Designing a minibinder against a Bacillales universal stress protein

This site on a universal stress protein from Bacillales poses a mixed chemical problem. An exposed strand offers backbone groups that need hydrogen-bond partners, while the surrounding helices and loops place greasy side chains beside polar ones. A binder, here 72 residues long, has to accommodate both.

Target sequence: MYKHILIPIDGSEQAGKALENAIGLARALSADVRLTVLHVNPALTLNEPVIGMDLEQALEEEGKHILEPAAVKLRAAGFAFDTLTADGDPAAVIVRTAKDADADLIVMGTRGVGIVSELLLGSVSHGVVQHAHCPVLLVK

Starting binder sequence: MIKFKAEKFNDNGVNIAIVRPVDDDDDDDDDDKYVVSYDDDGIVLMAVKYNGKAMVMVDIDDDYAYFEELED

Structure prediction before any mutation:
Amino acid sequence: MYKHILIPIDGSEQAGKALENAIGLARALSADVRLTVLHVNPALTLNEPVIGMDLEQALEEEGKHILEPAAVKLRAAGFAFDTLTADGDPAAVIVRTAKDADADLIVMGTRGVGIVSELLLGSVSHGVVQHAHCPVLLVK
Amino acid sequence: MIKFKAEKFNDNGVNIAIVRPVDDDDDDDDDDKYVVSYDDDGIVLMAVKYNGKAMVMVDIDDDYAYFEELED
């Protein structure tokens, strides 16, 4: 069965639902499943205005804010897990991270922060599904 | 719509299936089988790569899982 699940999160409600779904699936499969929670910082601010000179700190603090609740849930559920942050294009980072970690499932929301609609994938989830080496479980 | 053979596991409230391409041989090639999760409410969707194409499971019954190609 699955041995290592990668769960990208971005602070959205859908990402939270994806994490809950991954925990439930991992519990049903085996206590030996490893979980990796990944937050991708957008890589669009390298030359952004000096007015936002706290921008790197704000992004770091946002990442901690997003990752800490996930870590609390995983610790309470008793799974081996890691939390990671990375910078870059989210779809590309997710695919690369899954391959480098030998993840055999990616569990993610169908959309990030945004509108809940019919079965339409956001740009990140679409890119992940098109390029991932492993299955992707999409959570609405 | 493409069909995969499905073997459901209805054990202990877990909705998991093993799916294989319909034309797959019965013997020693396991590279084309996938473990999928499903629900009756359509809240989760499993996507896999098959023959270089992204496929999304849109339905499942006792015998088959049904996939559609995800368009670029």

Every structure and outcome here is computed, not measured. In the starting model, binder I43, L45 and A47 pair through their backbones with target K140, L138 and V136, and the binder's tail lies by target H126 and Q130. Each trial mutates the reference, meaning the best design so far. Mutated residues always belong to the binder.

Trial 1. Scored A47→W. Verdict: a large predicted loss. In the reference, A47 sits in the pairing strand, hydrogen-bonded to the backbone of target V136 with its methyl against V129. The variant cannot be placed reliably on the target, which suggests that an indole has no room here.

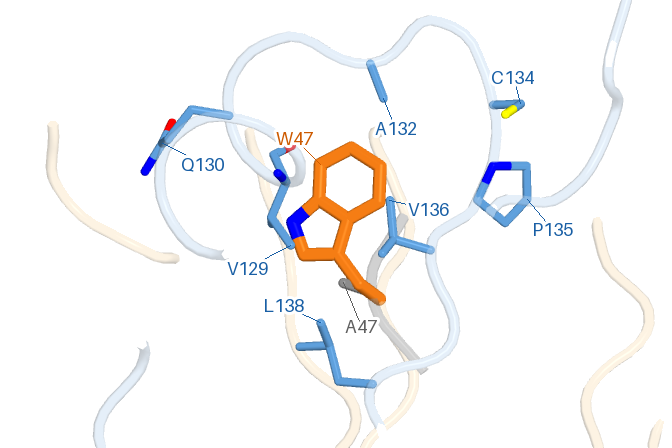
A47→W overlaid on the reference pose near target V129, V136 and L138, with the old side chain gray, the new one orange and target residues blue. The close-ups each come from a single predicted structure, whose polar contacts are dashed; the text goes by what most predictions agree on, which may be fewer bonds.

Trial 2. The interaction between the target and the D72→Q variant is predicted to be essentially unaffected. The terminal aspartate hydrogen-bonds to target Q130, whereas glutamine only grazes H126, and binder L70 also loses its backbone bond to Q130. These bonds appear dispensable, perhaps because water competes well at a chain end. The reference stays.

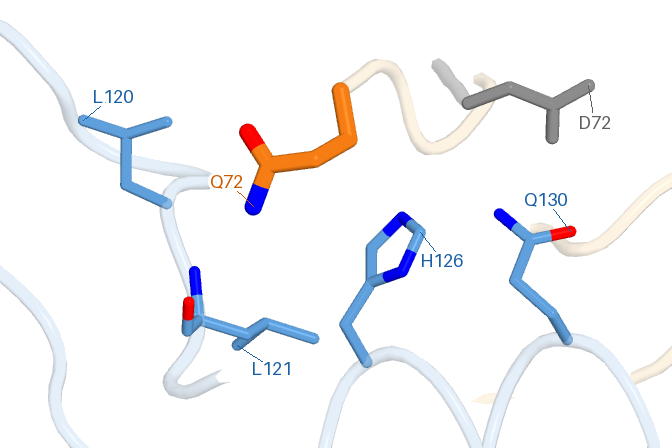
D72→Q near target H126 and Q130.

Trial 3. A47→M likely disfavors complex formation. Alanine's fit against target V129 again gives way to an uncertain binding mode. Methionine is flexible and nonpolar, so its length is the probable obstacle.

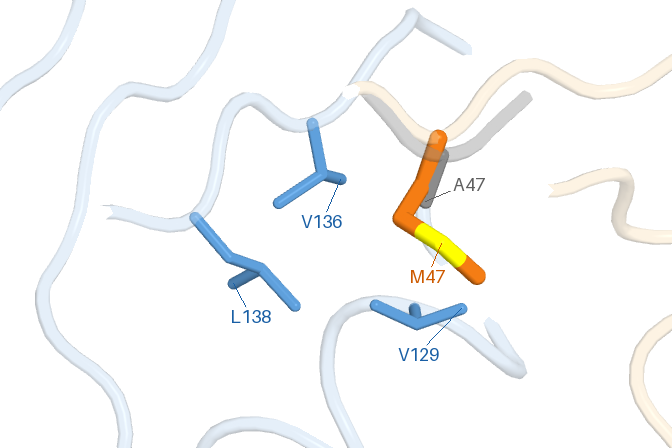
A47→M near target V129, V136 and L138.

Trial 4. Scored V44→K + M46→L + E71→D. Verdict: a predicted loss. Lysine leaves target L137 to touch and hydrogen-bond with N21. Leucine keeps methionine's contact with L137 but not with L105, and D71 loses the backbone bond to H126. Binder S37 also comes off L137, and G42 no longer bonds to K140. Reduced cover over L137 is a plausible cause, though no mutation is isolated.

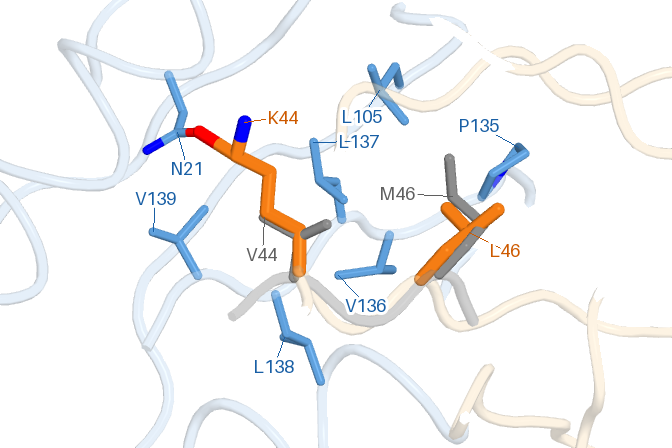
M46→L and V44→K near target N21, L105 and L137.

Trial 5. The interaction between the target and the V35→L + A47→W + A54→W variant is predicted to suffer greatly. In the reference, V35 rests against target M1 and Y2, and both alanines meet V129. With all three enlarged, no dependable complex emerges. A47→W does this alone, so the other mutations cannot be judged.

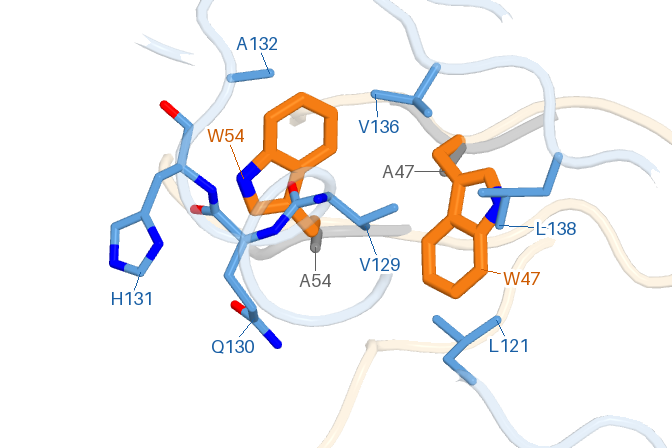
A47→W and A54→W overlaid on the reference pose near target V129, Q130 and V136.

Trial 6. M46→K likely disfavors complex formation, and strongly. Methionine lies in the pairing strand against target L105 and L137, while the lysine variant has no trustworthy placement. The side chains are similar in length, so the probable cost is burying a charge among leucines.

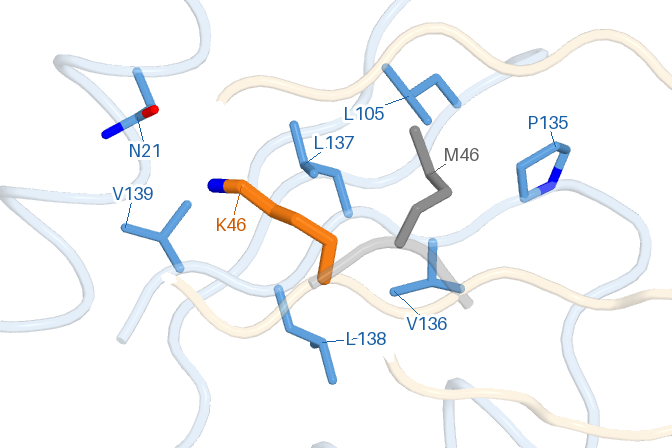
M46→K near target L105 and L137.

Trial 7. Scored Y34→F + G42→Q + A47→K. Verdict: a large predicted loss. In the reference, Y34 brushes target P135, the G42 backbone bonds to K140, and A47 meets V129. The variant's binding mode is unresolved. A long, charged residue at 47 is the natural suspect given the earlier trials, but the others may contribute.

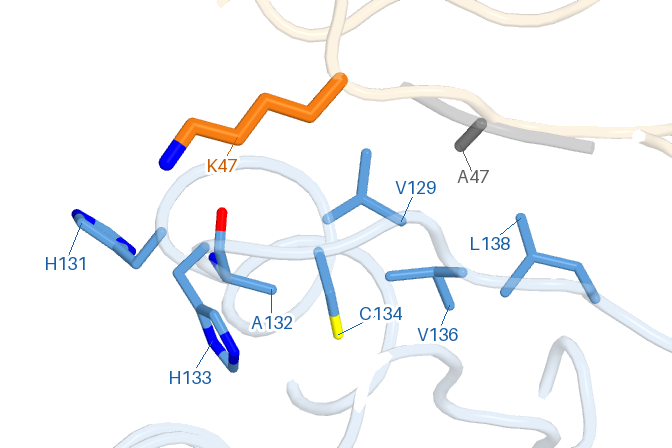
A47→K overlaid on the reference pose near target V129, V136 and L138.

Trial 8. The interaction between the target and the K49→Y variant is predicted to suffer badly. K49, in the pairing strand, hydrogen-bonds to the backbone of target Q130 near the end of a helix, where exposed carbonyls suit a positive group. Tyrosine is neutral and stiffer, and the model finds no convincing complex.

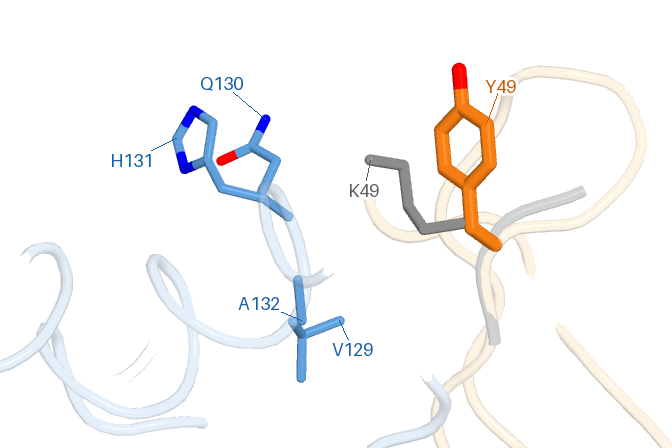
K49→Y near target Q130, H131 and A132.

Trial 9. I43→E likely leaves complex formation unaffected. Both residues make the same backbone bond from this loop to target K140. A contact made by the main chain can plausibly tolerate very different side chains. The reference stays.

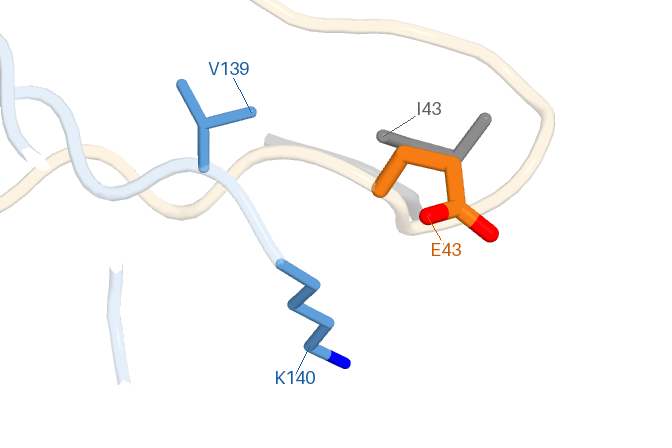
I43→E near target V139 and K140.

Trial 10. Scored K49→I. Verdict: a large predicted loss. Isoleucine suits a strand, but its side chain cannot replace lysine's bond to the target Q130 backbone, and the docking becomes uncertain. Together with the tyrosine result, this points to a need for lysine's reach and charged tip.

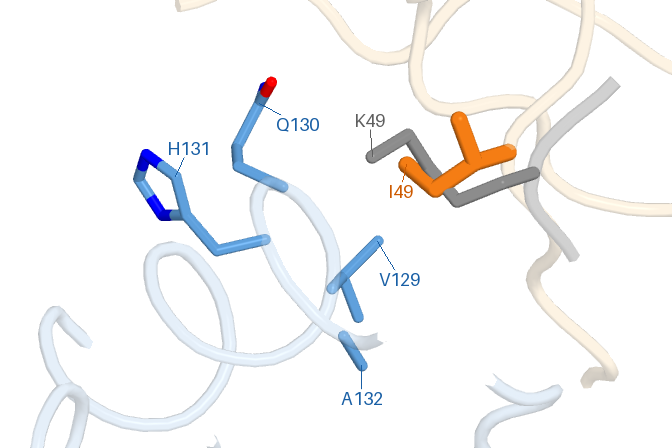
K49→I near target Q130, H131 and A132.

Trial 11. The interaction between the target and the S37→P variant is predicted to benefit. Serine, in the strand beside the pairing strand, touches target L137, while proline touches both L137 and L25. Binder L45 loses its contact with K140. Proline often disrupts strands, but here its compact nonpolar ring seems to bridge the leucines better than a hydroxyl can. This variant becomes the reference.

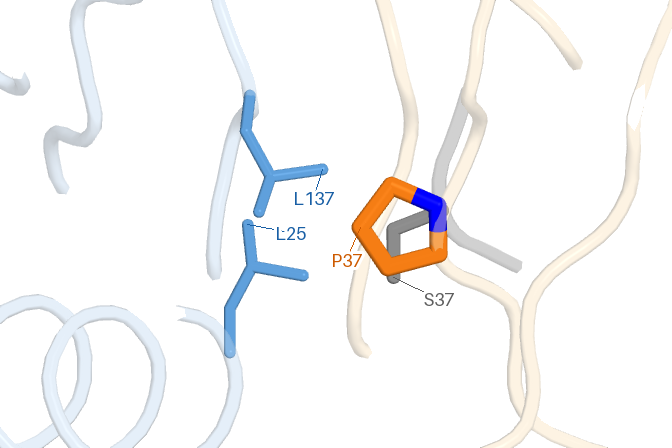
S37→P near target L25 and L137.

Trial 12. D11→L + M46→L + E71→P likely favors complex formation. D11 in the first strand only skims target A28, whereas leucine settles against A28 and L29. L46 retains L137 but gives up Y2, L105 and P135, all touched by methionine in the reference. The P71 backbone bonds to Q130 as well as H126. Binder V36 gains contact with L137, and D72 loses its bond to Q130. Replacing a charge with leucine beside a nonpolar helix face is an attractive explanation, though an unisolated one. All three mutations enter the reference.

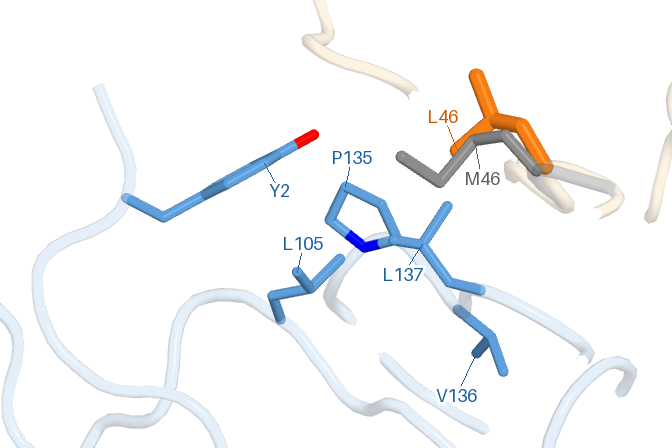
M46→L near target Y2, L105, P135 and L137.

Trial 13. Scored N12→D + P37→A + D72→V. Verdict: a large predicted loss. N12, in a loop, hydrogen-bonds to the backbone of target A28; aspartate lacks its side-chain donor and makes no lasting contact. A37 keeps L25 but no longer reaches L137, and position 72 remains marginal. Binder I43 gains contact with K140, but L11 leaves A28 and L70 loses its bond to Q130. The changes at 12 and 37 are both credible causes.

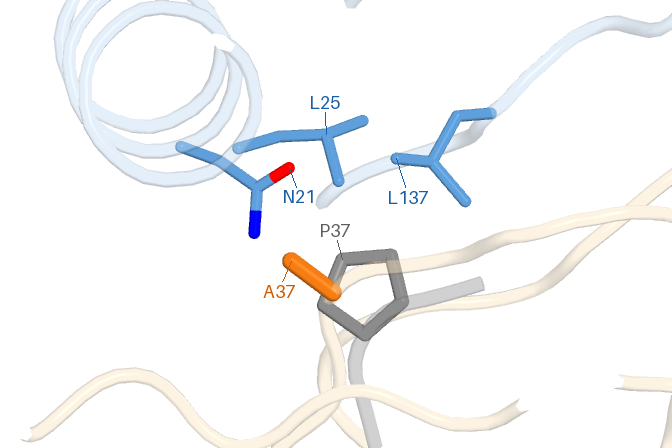
P37→A near target N21, L25 and L137.

Trial 14. The interaction between the target and the P37→I + I43→D + P71→E variant is predicted to suffer. Isoleucine meets target G24 and L25 instead of spanning L25 and L137. Positions 43 and 71 keep their backbone bonds. As with alanine, L137 is lost, so proline's shape may matter more than greasiness alone, although neither substitution is tested by itself.

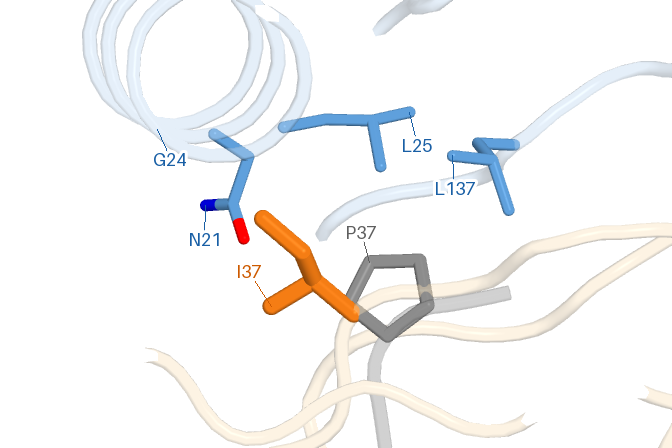
P37→I near target G24, L25 and L137.

Trial 15. V14→I + I43→D + D72→N likely leaves complex formation unaffected. In the second strand, isoleucine keeps valine's contact with target A28 and adds G24. D43 preserves the backbone bond to K140, and N72 stays on the fringe of H126 and Q130. The added contact brings no evident benefit in this combination, and the reference stays.

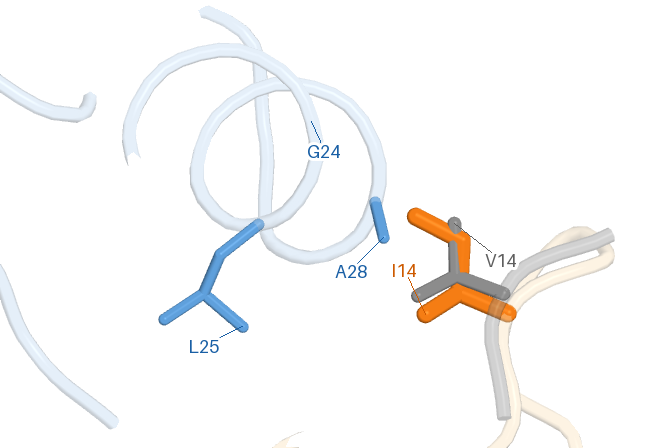
V14→I near target G24, L25 and A28.

Trial 16. Scored K5→Y + K33→R + I43→D. Verdict: a predicted gain. Positions 5, in a strand, and 33, in a loop, make no stable target contact before or after, and D43 keeps the same backbone bond to target K140. The contacts do not explain the result. Aspartate could complement that lysine's charge, but it also appears in the preceding two trials without a gain. All three mutations enter the reference.

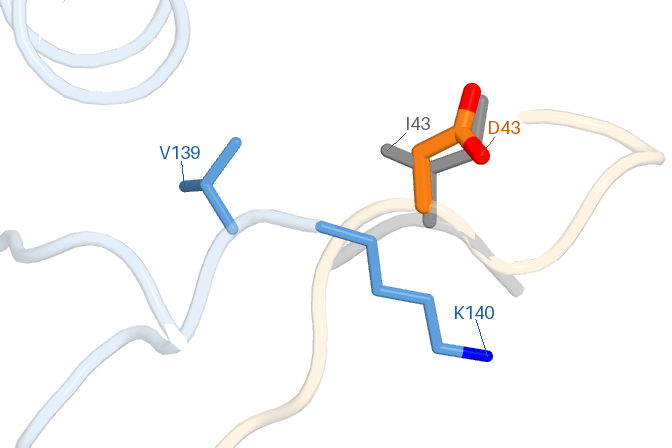
I43→D near target V139 and K140.

Trial 17. The interaction between the target and the D72→N variant is predicted to be about the same. Like aspartate, asparagine only brushes target H126 and Q130, so the terminal side chain's charge seems to matter little. The reference stays.

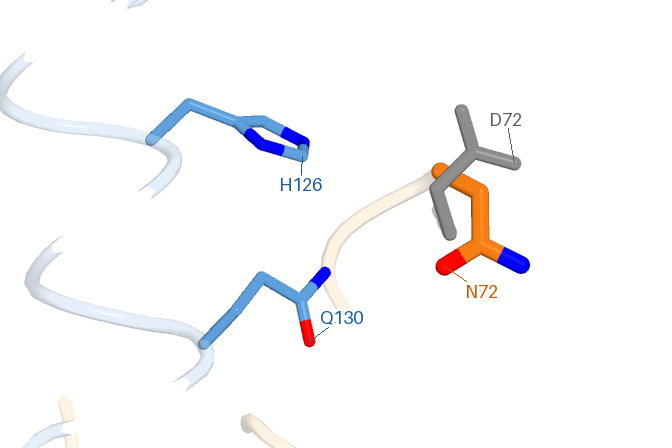
D72→N near target H126 and Q130.

Trial 18. V36→I + A54→V + E68→S likely disfavors complex formation. I36 firms up a light contact with target L137, and S68 loses a faint one with L119. V54 keeps V129 but leaves Q130. Binder K49 stops lying against Q130, and L70 and P71 lose their backbone bonds to it. New contacts, from K49 to the target A132 backbone and from P37 to N21, evidently do not compensate. The branched valine may push Q130 away, but it is not tested alone. The reference stays.

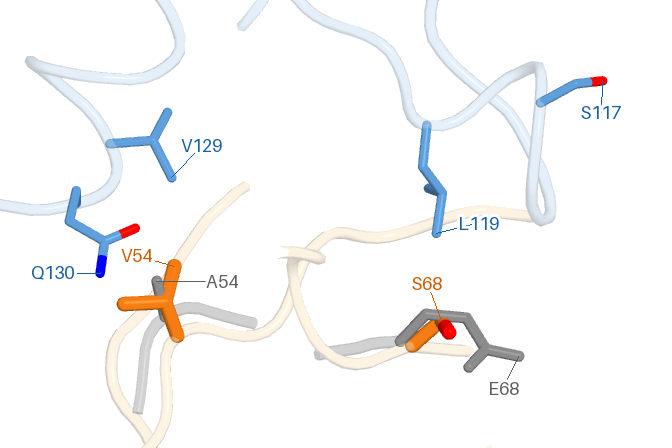
A54→V and E68→S near target L119, V129 and Q130.

Trial 19. Scored V48→I. Verdict: predicted neutral. In the pairing strand, isoleucine turns valine's glancing contact with target P135 into a fuller one. The position accepts the extra carbon without apparent reward, and the reference stays.

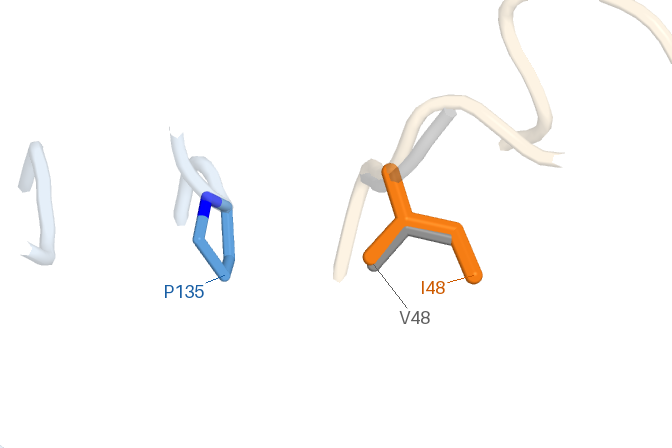
V48→I near target P135.

The best design overall is the trial 16 variant, which carries K5→Y + D11→L + K33→R + S37→P + I43→D + M46→L + E71→P. Its modelled interface is confident, and it is predicted to bind far better than the start.

Final binder sequence: MIKFYAEKFNLNGVNIAIVRPVDDDDDDDDDDRYVVPYDDDGDVLLAVKYNGKAMVMVDIDDDYAYFEELPD

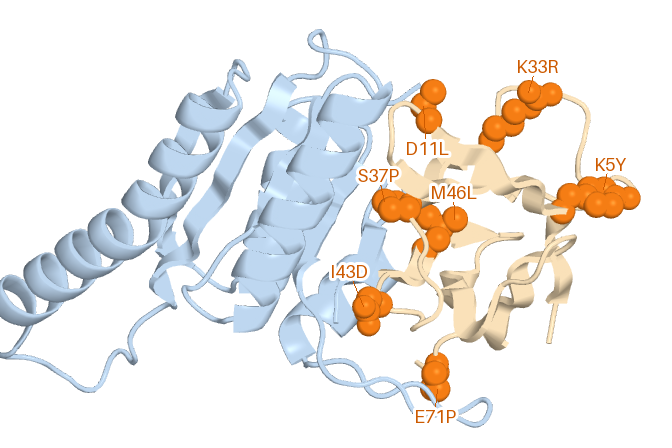
The final complex, with the target pale blue, the binder pale orange and side chains that differ from the start as orange spheres.

The predictions favor a binder that pairs with the target's strand, through positions 43, 45 and 47 to target K140, L138 and V136, and covers the nonpolar surface on both sides. On one side, they favor proline at 37 spanning target L25 and L137, with nonpolar residues at 44 and 46 over L137 and V35 against M1 and Y2. Less directly, they support L11 and N12 beside target A28. On the other side, they favor alanine at 47, and probably at 54, against target V129, and lysine at 49 for the Q130 backbone. Binder V56, V58 and L70 cover target L119, with L70 extending to L121 and H126, though these positions are untested.

Positions 43 and 72 tolerate varied side chains, and slightly larger residues at 14 and 48 bring no predicted gain. The changes to avoid, by these predictions, are bulk at 47, a charge at 46, an aromatic or branched nonpolar residue at 49, and combinations that uncover target L137 or broadly loosen the hold on Q130.